# A nanobody against a WYL domain-containing protein

The surface this nanobody covered ran from the target's N-terminal helix across several strands and loops, mixing exposed hydrophobic side chains with acidic and basic ones. The target was a WYL domain-containing protein from Sphingomonadales, possibly a single domain of it.

Target sequence: MLFENDNGAETALREGIARKRCVSAVYNKRTVIVAPHQMFERHGDLFVRGVTVEIDGQKPREAKMGTFKLAGLKDVEITRKLFRPQADLLAAAEPHAADNVLTAVS

Starting binder: QVQLVESGGGLVQAGDSLTLSCAASGRTDDIIRMGWFRQHPGKEREFVASIAWVSGRTYYADSVKGRFTISRDDVKNMVYLQMNSLKPEDTAVYYCAARAPGRPPHLGGRVDYWGQGTQVTVSS

Predicted structure:
Amino acid sequence: MLFENDNGAETALREGIARKRCVSAVYNKRTVIVAPHQMFERHGDLFVRGVTVEIDGQKPREAKMGTFKLAGLKDVEITRKLFRPQADLLAAAEPHAADNVLTAVS
Amino acid sequence: QVQLVESGGGLVQAGDSLTLSCAASGRTDDIIRMGWFRQHPGKEREFVASIAWVSGRTYYADSVKGRFTISRDDVKNMVYLQMNSLKPEDTAVYYCAARAPGRPPHLGGRVDYWGQGTQVTVSS
């Protein structure tokens, strides 16, 4: 039993960045809850830098800024869960010269 | 850990209106989408309508567009389905459904919780 698809990943992730709310997604056959910090384009593909706060309902051992290709995310939807931006982790994930930053937490 | 309870089903005449309600309880902060499915006799459940909790964005099956309206009450954790211009083809068991991620996925657009169902019968 499935809900109908409602929106693409870009809309949900942009809203999550703007509202500082985590998003739910399916990534590598697991449900992830991600705190999205920055969206960028690299060579025509969209990516988001974010901190994974849950994998299949369980918290990871440590907080890390990951990079997710939007095309690899399914069932992306904004959640109610607020997050505080982790500016140090974002700063440590320095952009490549080819990255075109579209939006980021402020 | 979410419980969904439907109410408001019944027997009505074609052209009548009916409002279904769904009360969510338990860990309702985990809910990110709620909606309605229905099941005609001998068929699989089909999508009717949904509402995204944060954005308030609504989605409808083509068969109910313009006749059905989904809404929510954030304070009461309630979801409503206003059904207008009912047809005999709308006769089904209506199920409240919720998406509350945190478990391993099924297929995309999954339902994590179901209500018990409420019968709607529309006579001609």

All structures and binding effects described here came from computation, not experiment. Residues are numbered sequentially along each chain, not by an antibody scheme. Every change was made in the binder, and each design was compared with the reference, the best design up to that point.

## The loops around target F3 and E77

The first design was R33S/G109F. In CDR1, R33 had lain against target F3 and formed salt bridges with D6 and E77, while G109 in CDR3 shared a backbone hydrogen bond with F3. Once the pair was introduced, the predicted interaction weakened. No reliable pose emerged, so lost charge pairing and crowding near F3 were only possible explanations.

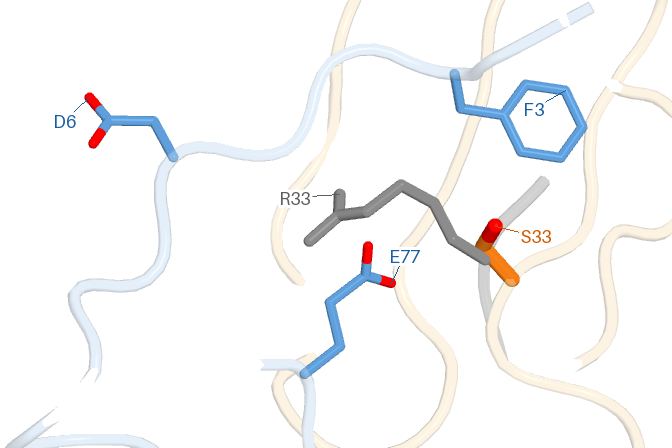
R33S near target F3, D6 and E77, with the old side chain gray, the new one orange and target residues blue. These views use one predicted model apiece and draw its polar contacts as dashes; only those that persist from model to model count as bonds in the text.

R33D/R99W replaced two arginines that each touched target F3 and paired with E77. These changes greatly weakened modelled binding. The binder could not be placed with confidence, but trading positive charges for a negative one beside an acidic patch was plausibly costly.

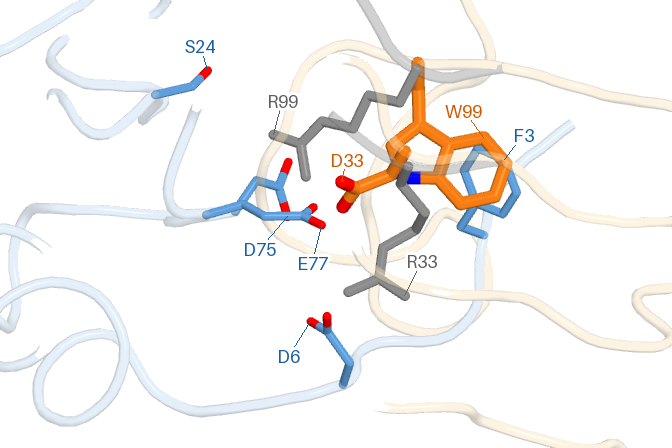
R33D/R99W laid onto the earlier pose, with target F3, D6, S24, D75 and E77.

R99Y/G102Y altered the same CDR3 arginine and a glycine whose backbone bonded to target G57. For predicted binding, the combination was very harmful. The pose was uncertain; tyrosine could not replace the arginine's charge and may have strained the loop at the glycine position.

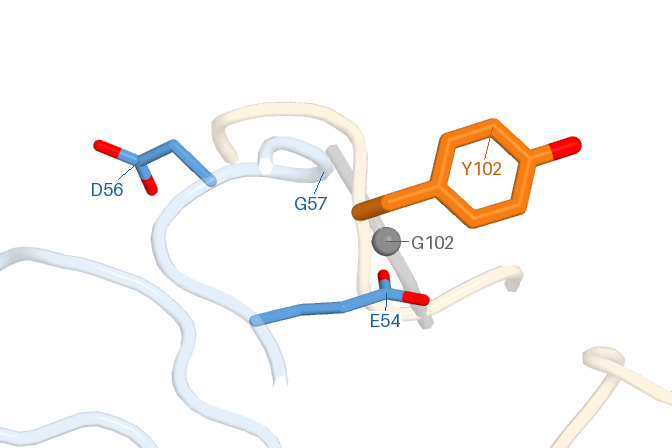
G102Y near target E54, D56 and G57.

I31Q/P101N changed an isoleucine whose backbone bonded to target R80 and a proline resting against target S24. With both in place, the computed interaction became much weaker. No dependable pose resulted, though two polar, flexible replacements might have loosened the loops.

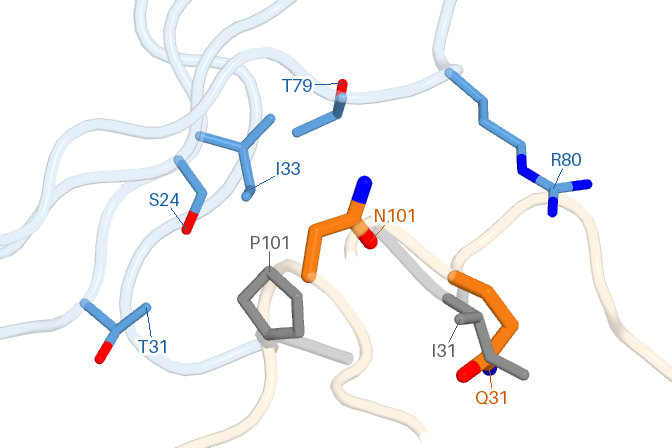
I31Q/P101N with target S24, T31, I33, T79 and R80.

G35Q/G109L enlarged two glycines, the first grazing target F3 and the second bonded to its backbone. The pair weakened predicted binding and left the pose unresolved. As with G109F, there may have been too little room, but neither design isolated position 109.

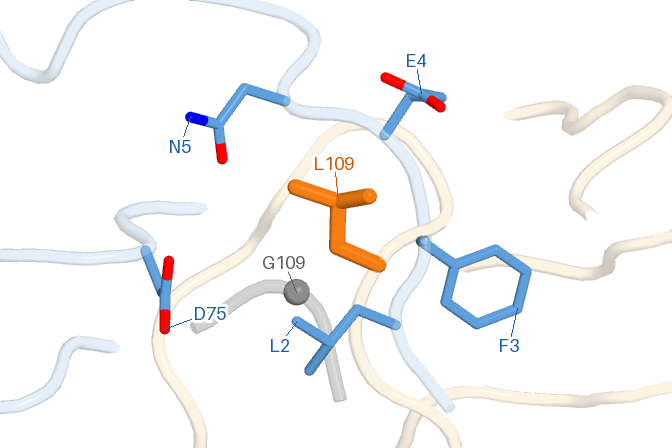
G109L laid onto the earlier pose, with target L2, F3, E4, N5 and D75.

## CDR2 and the target's E15 to R21 stretch

In W53D/V54M, the tryptophan had lain against target R80, and the valine among R19, R21, I78 and R80. For modelled binding, these changes were harmful. No trustworthy pose explained this, although an aromatic face and a compact neighbor may have fitted the arginines better.

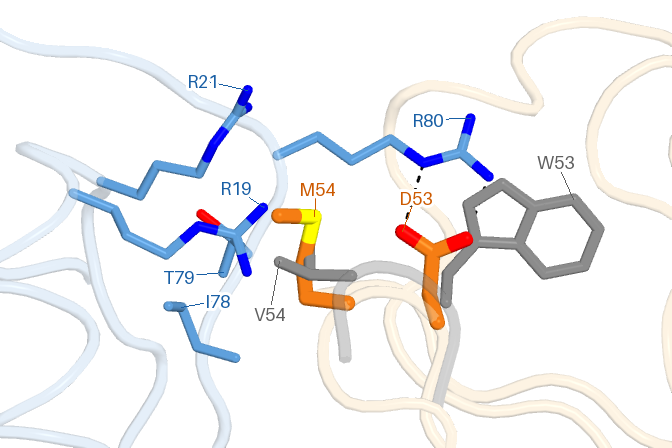
W53D/V54M with target R19, R21, I78, T79 and R80.

S55F replaced a serine that only brushed target E15. Once it was introduced, the predicted interaction strengthened, and this design became the reference. The ring reached target E15, R19 and I78, probably burying surface that serine had left open. Binder R110 also met target D75, while G102 lost its bond to G57.

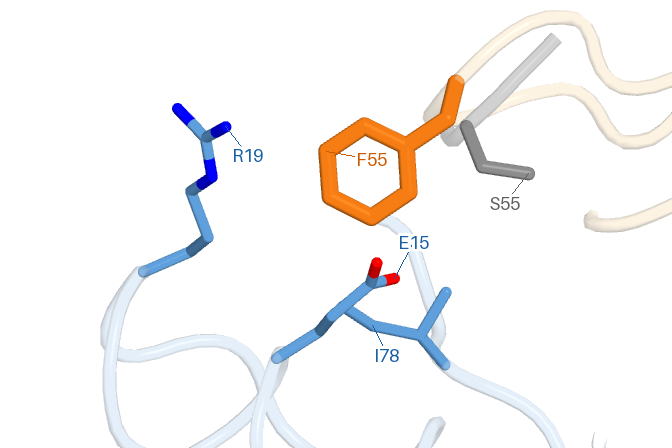
S55F with target E15, R19 and I78.

## CDR3 and the surface from F3 to V26

A97L/G108P changed an alanine touching target F3 and a glycine with no lasting target contact. Together they strengthened computed binding and were carried forward. L97 stayed against F3, and P108 met target V26, perhaps also stiffening the loop. The pose shifted: binder R27 paired with target E54, and binder D29 made backbone bonds with R80 and K81, while R33 lost its bridge to E77. Neither change could be credited alone.

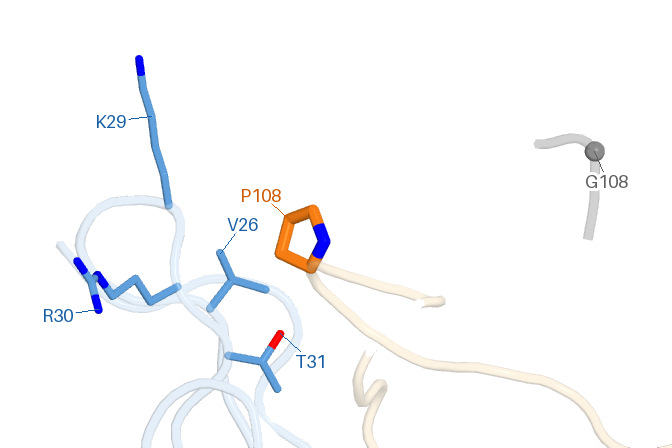
G108P, with the old binder laid onto the new pose, near target V26, K29, R30 and T31.

## CDR1 and its neighbors along target E77 to K81

R33K/F55V came next. R33 now touched target F3 and hydrogen-bonded to its backbone, while F55 contacted N7, E15 and I78. For predicted binding, the pair was highly beneficial, and it became the reference. K33 kept contact with F3, and V55 with E15 alone, while binder R57 and Y59 lost bonds to target D6. These thinner contacts did not explain the gain.

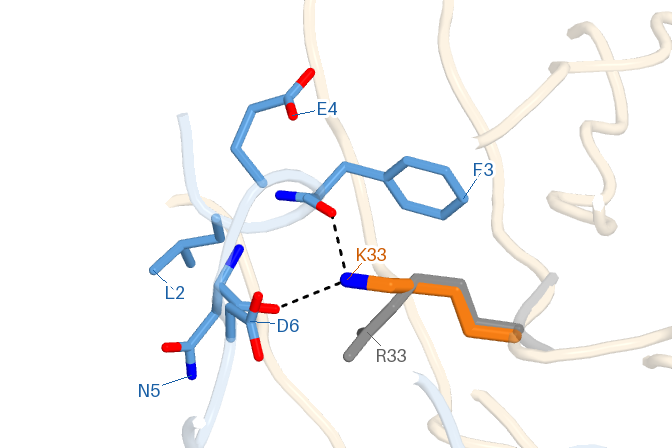
R33K with target L2, F3, E4, N5 and D6.

D30N removed the charge from a residue at the fringe of target T79. Once it was made, the modelled interaction weakened. N30 remained peripheral, and binder D29 exchanged close packing against target K81 for a salt bridge. Any effect was probably indirect, through the shape of the loop.

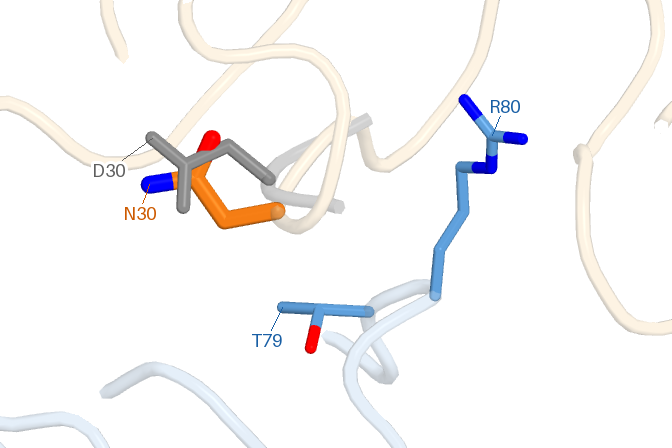
D30N near target T79 and R80.

T28D changed a residue whose backbone bonded to target R80. It weakened predicted binding. That bond survived, but binder D29 lost its own backbone bond to R80 and its packing against K81, pairing with the lysine's charge instead. A further acid apparently disturbed the backbone fit.

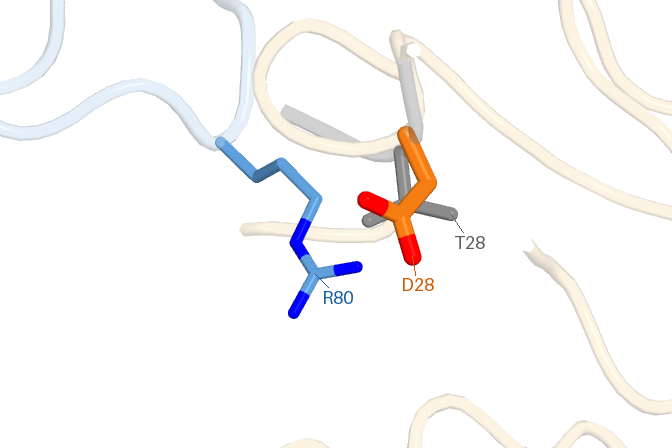
T28D beside target R80.

I32V shortened a side chain lying against target E77. For computed binding, this was harmful. Valine still reached E77, but binder D29 and I31 lost their backbone bonds to target K81 and R80, respectively. Isoleucine's exact shape seemed to hold CDR1 in place.

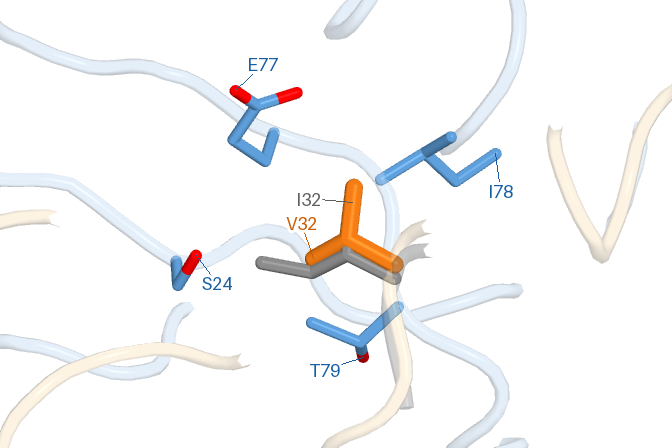
I32V with target S24, E77, I78 and T79.

W53E put an acid where the CDR2 tryptophan covered target R80. Once it was introduced, the predicted interaction weakened sharply. E53 did form a salt bridge with R80, but binder D29 and I31 lost contacts with that arginine, and binder D30 came near the like-charged target E54. An exposed ion pair, which competes with water, seemed a poor substitute for a broad aromatic surface, consistent with the earlier W53D design.

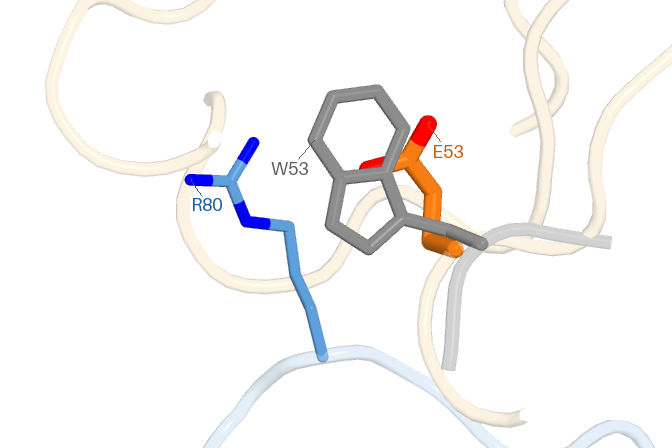
W53E beside target R80.

## The acidic patch and the target's N-terminus

R110Y replaced a CDR3 arginine that formed salt bridges with target D6, D75 and E77. The change weakened modelled binding. Tyrosine found no stable partner, and binder G102, P104 and P108 lost contacts with target T31, D56 and R30. Both the missing charge and a displaced loop may have contributed.

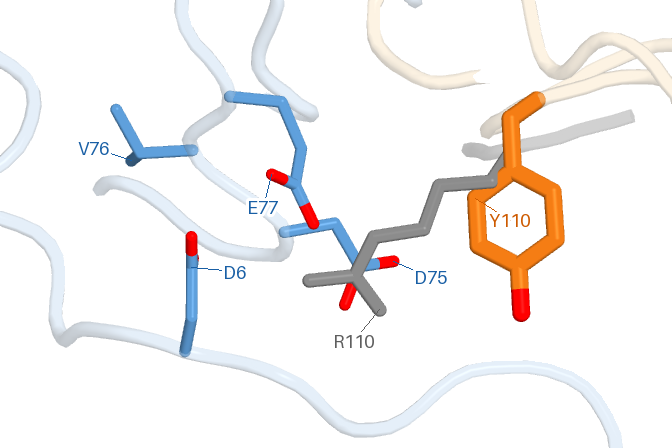
R110Y with target D6, D75, V76 and E77.

L97A/R110N removed the same arginine and trimmed the leucine against target F3. For predicted binding, the pair was largely inconsequential, and the reference stayed. A97 still touched F3, N110 skimmed L2 and F3, and binder R99 regained its salt bridge with target E77. That bridge may have compensated, so R110 was not indispensable.

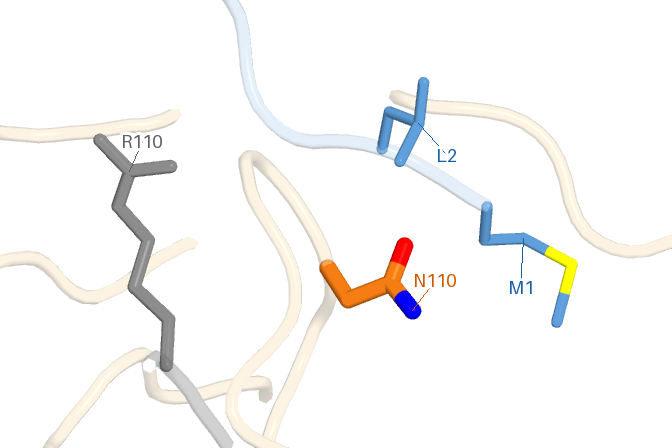
R110N, with the old binder laid onto the new pose, near target M1 and L2.

D30E/Y59F lengthened the acid near target T79 and removed the hydroxyl from a tyrosine touching target N5. With both introduced, the computed interaction weakened. E30 stayed marginal, F59 had no persistent contact, and binder I31 lost its hold on target R80. Either change could have been responsible.

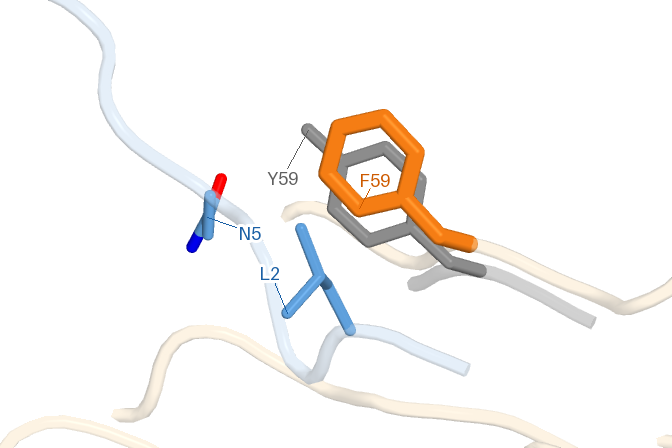
Y59F near target L2 and N5.

## CDR1 between target F3 and R80

I31R/K33T changed the isoleucine that lay against target R80 and bonded to its backbone, along with the lysine on F3. The pair greatly weakened predicted binding. No pose was convincing, but R31 might have been repelled by R80, and threonine may have been too short to cover F3.

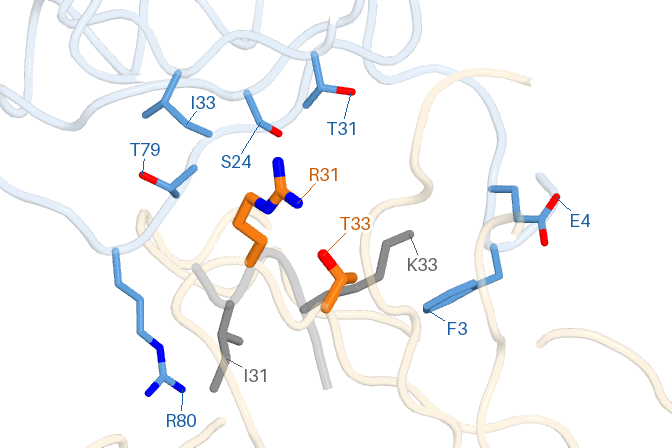
I31R/K33T with target F3, E4, S24, T31, I33, T79 and R80.

I32L/L97A altered residues touching target E77 and F3, respectively. For modelled binding, the combination was harmful. L32 reached E77 and T79, A97 still met F3, and binder R99 again paired with E77. However, the pose shifted, and binder R27 lost its bridge to target E54, as did D29 its backbone bonds to R80 and K81. This echoed I32V, although L97A could have shared the cost.

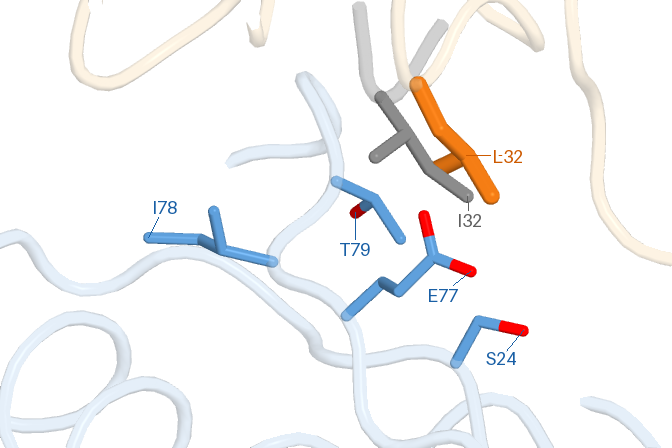
I32L with target S24, E77, I78 and T79.

## What the target wanted from a binder

The best design overall was the one produced by R33K/F55V, carrying R33K/S55V/A97L/G108P relative to the start. Its predicted binding was far better than the starting binder's, and its interface was modelled with confidence.

Final binder: QVQLVESGGGLVQAGDSLTLSCAASGRTDDIIKMGWFRQHPGKEREFVASIAWVVGRTYYADSVKGRFTISRDDVKNMVYLQMNSLKPEDTAVYYCLARAPGRPPHLPGRVDYWGQGTQVTVSS

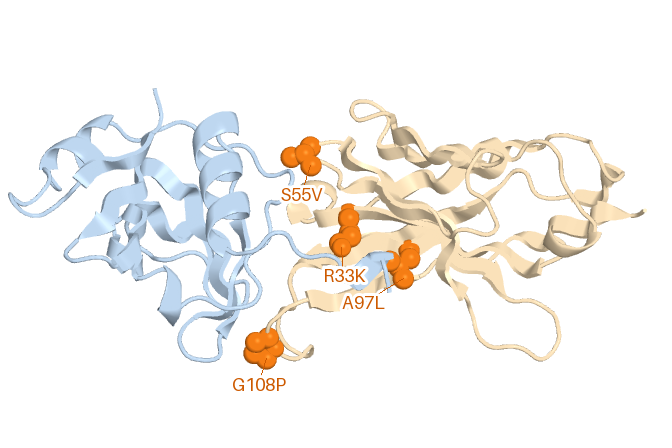
The final complex, with the target pale blue, the binder pale orange and side chains that differ from the start as orange spheres.

The predictions favored enclosing target F3 with the hydrophobic and aromatic surfaces of binder F37 and L97 and the long side chains of K33 and R99, with S50 alongside. At target R80 and K81, they favored backbone bonds from binder T28, D29 and I31, supported by isoleucine at 32 and tryptophan at 53. Binder D74 and N77 also bonded to R80.

Around these anchors, the favored design had compact valines at 54 and 55, proline at 108 against target V26, and arginines at 27 and 103 facing target E54. A positive side chain near target E77 appeared useful, whether supplied by R110 or R99.

The predictions argued against acids at binder positions 28 and 53, even next to a target arginine, and against reshaping D30 or I32. Paired changes also cast doubt on short residues at 33, aromatics at 99, polar ones at 31 and bulk at 109. Above all, they favored preserving CDR1's backbone fit over adding a salt bridge.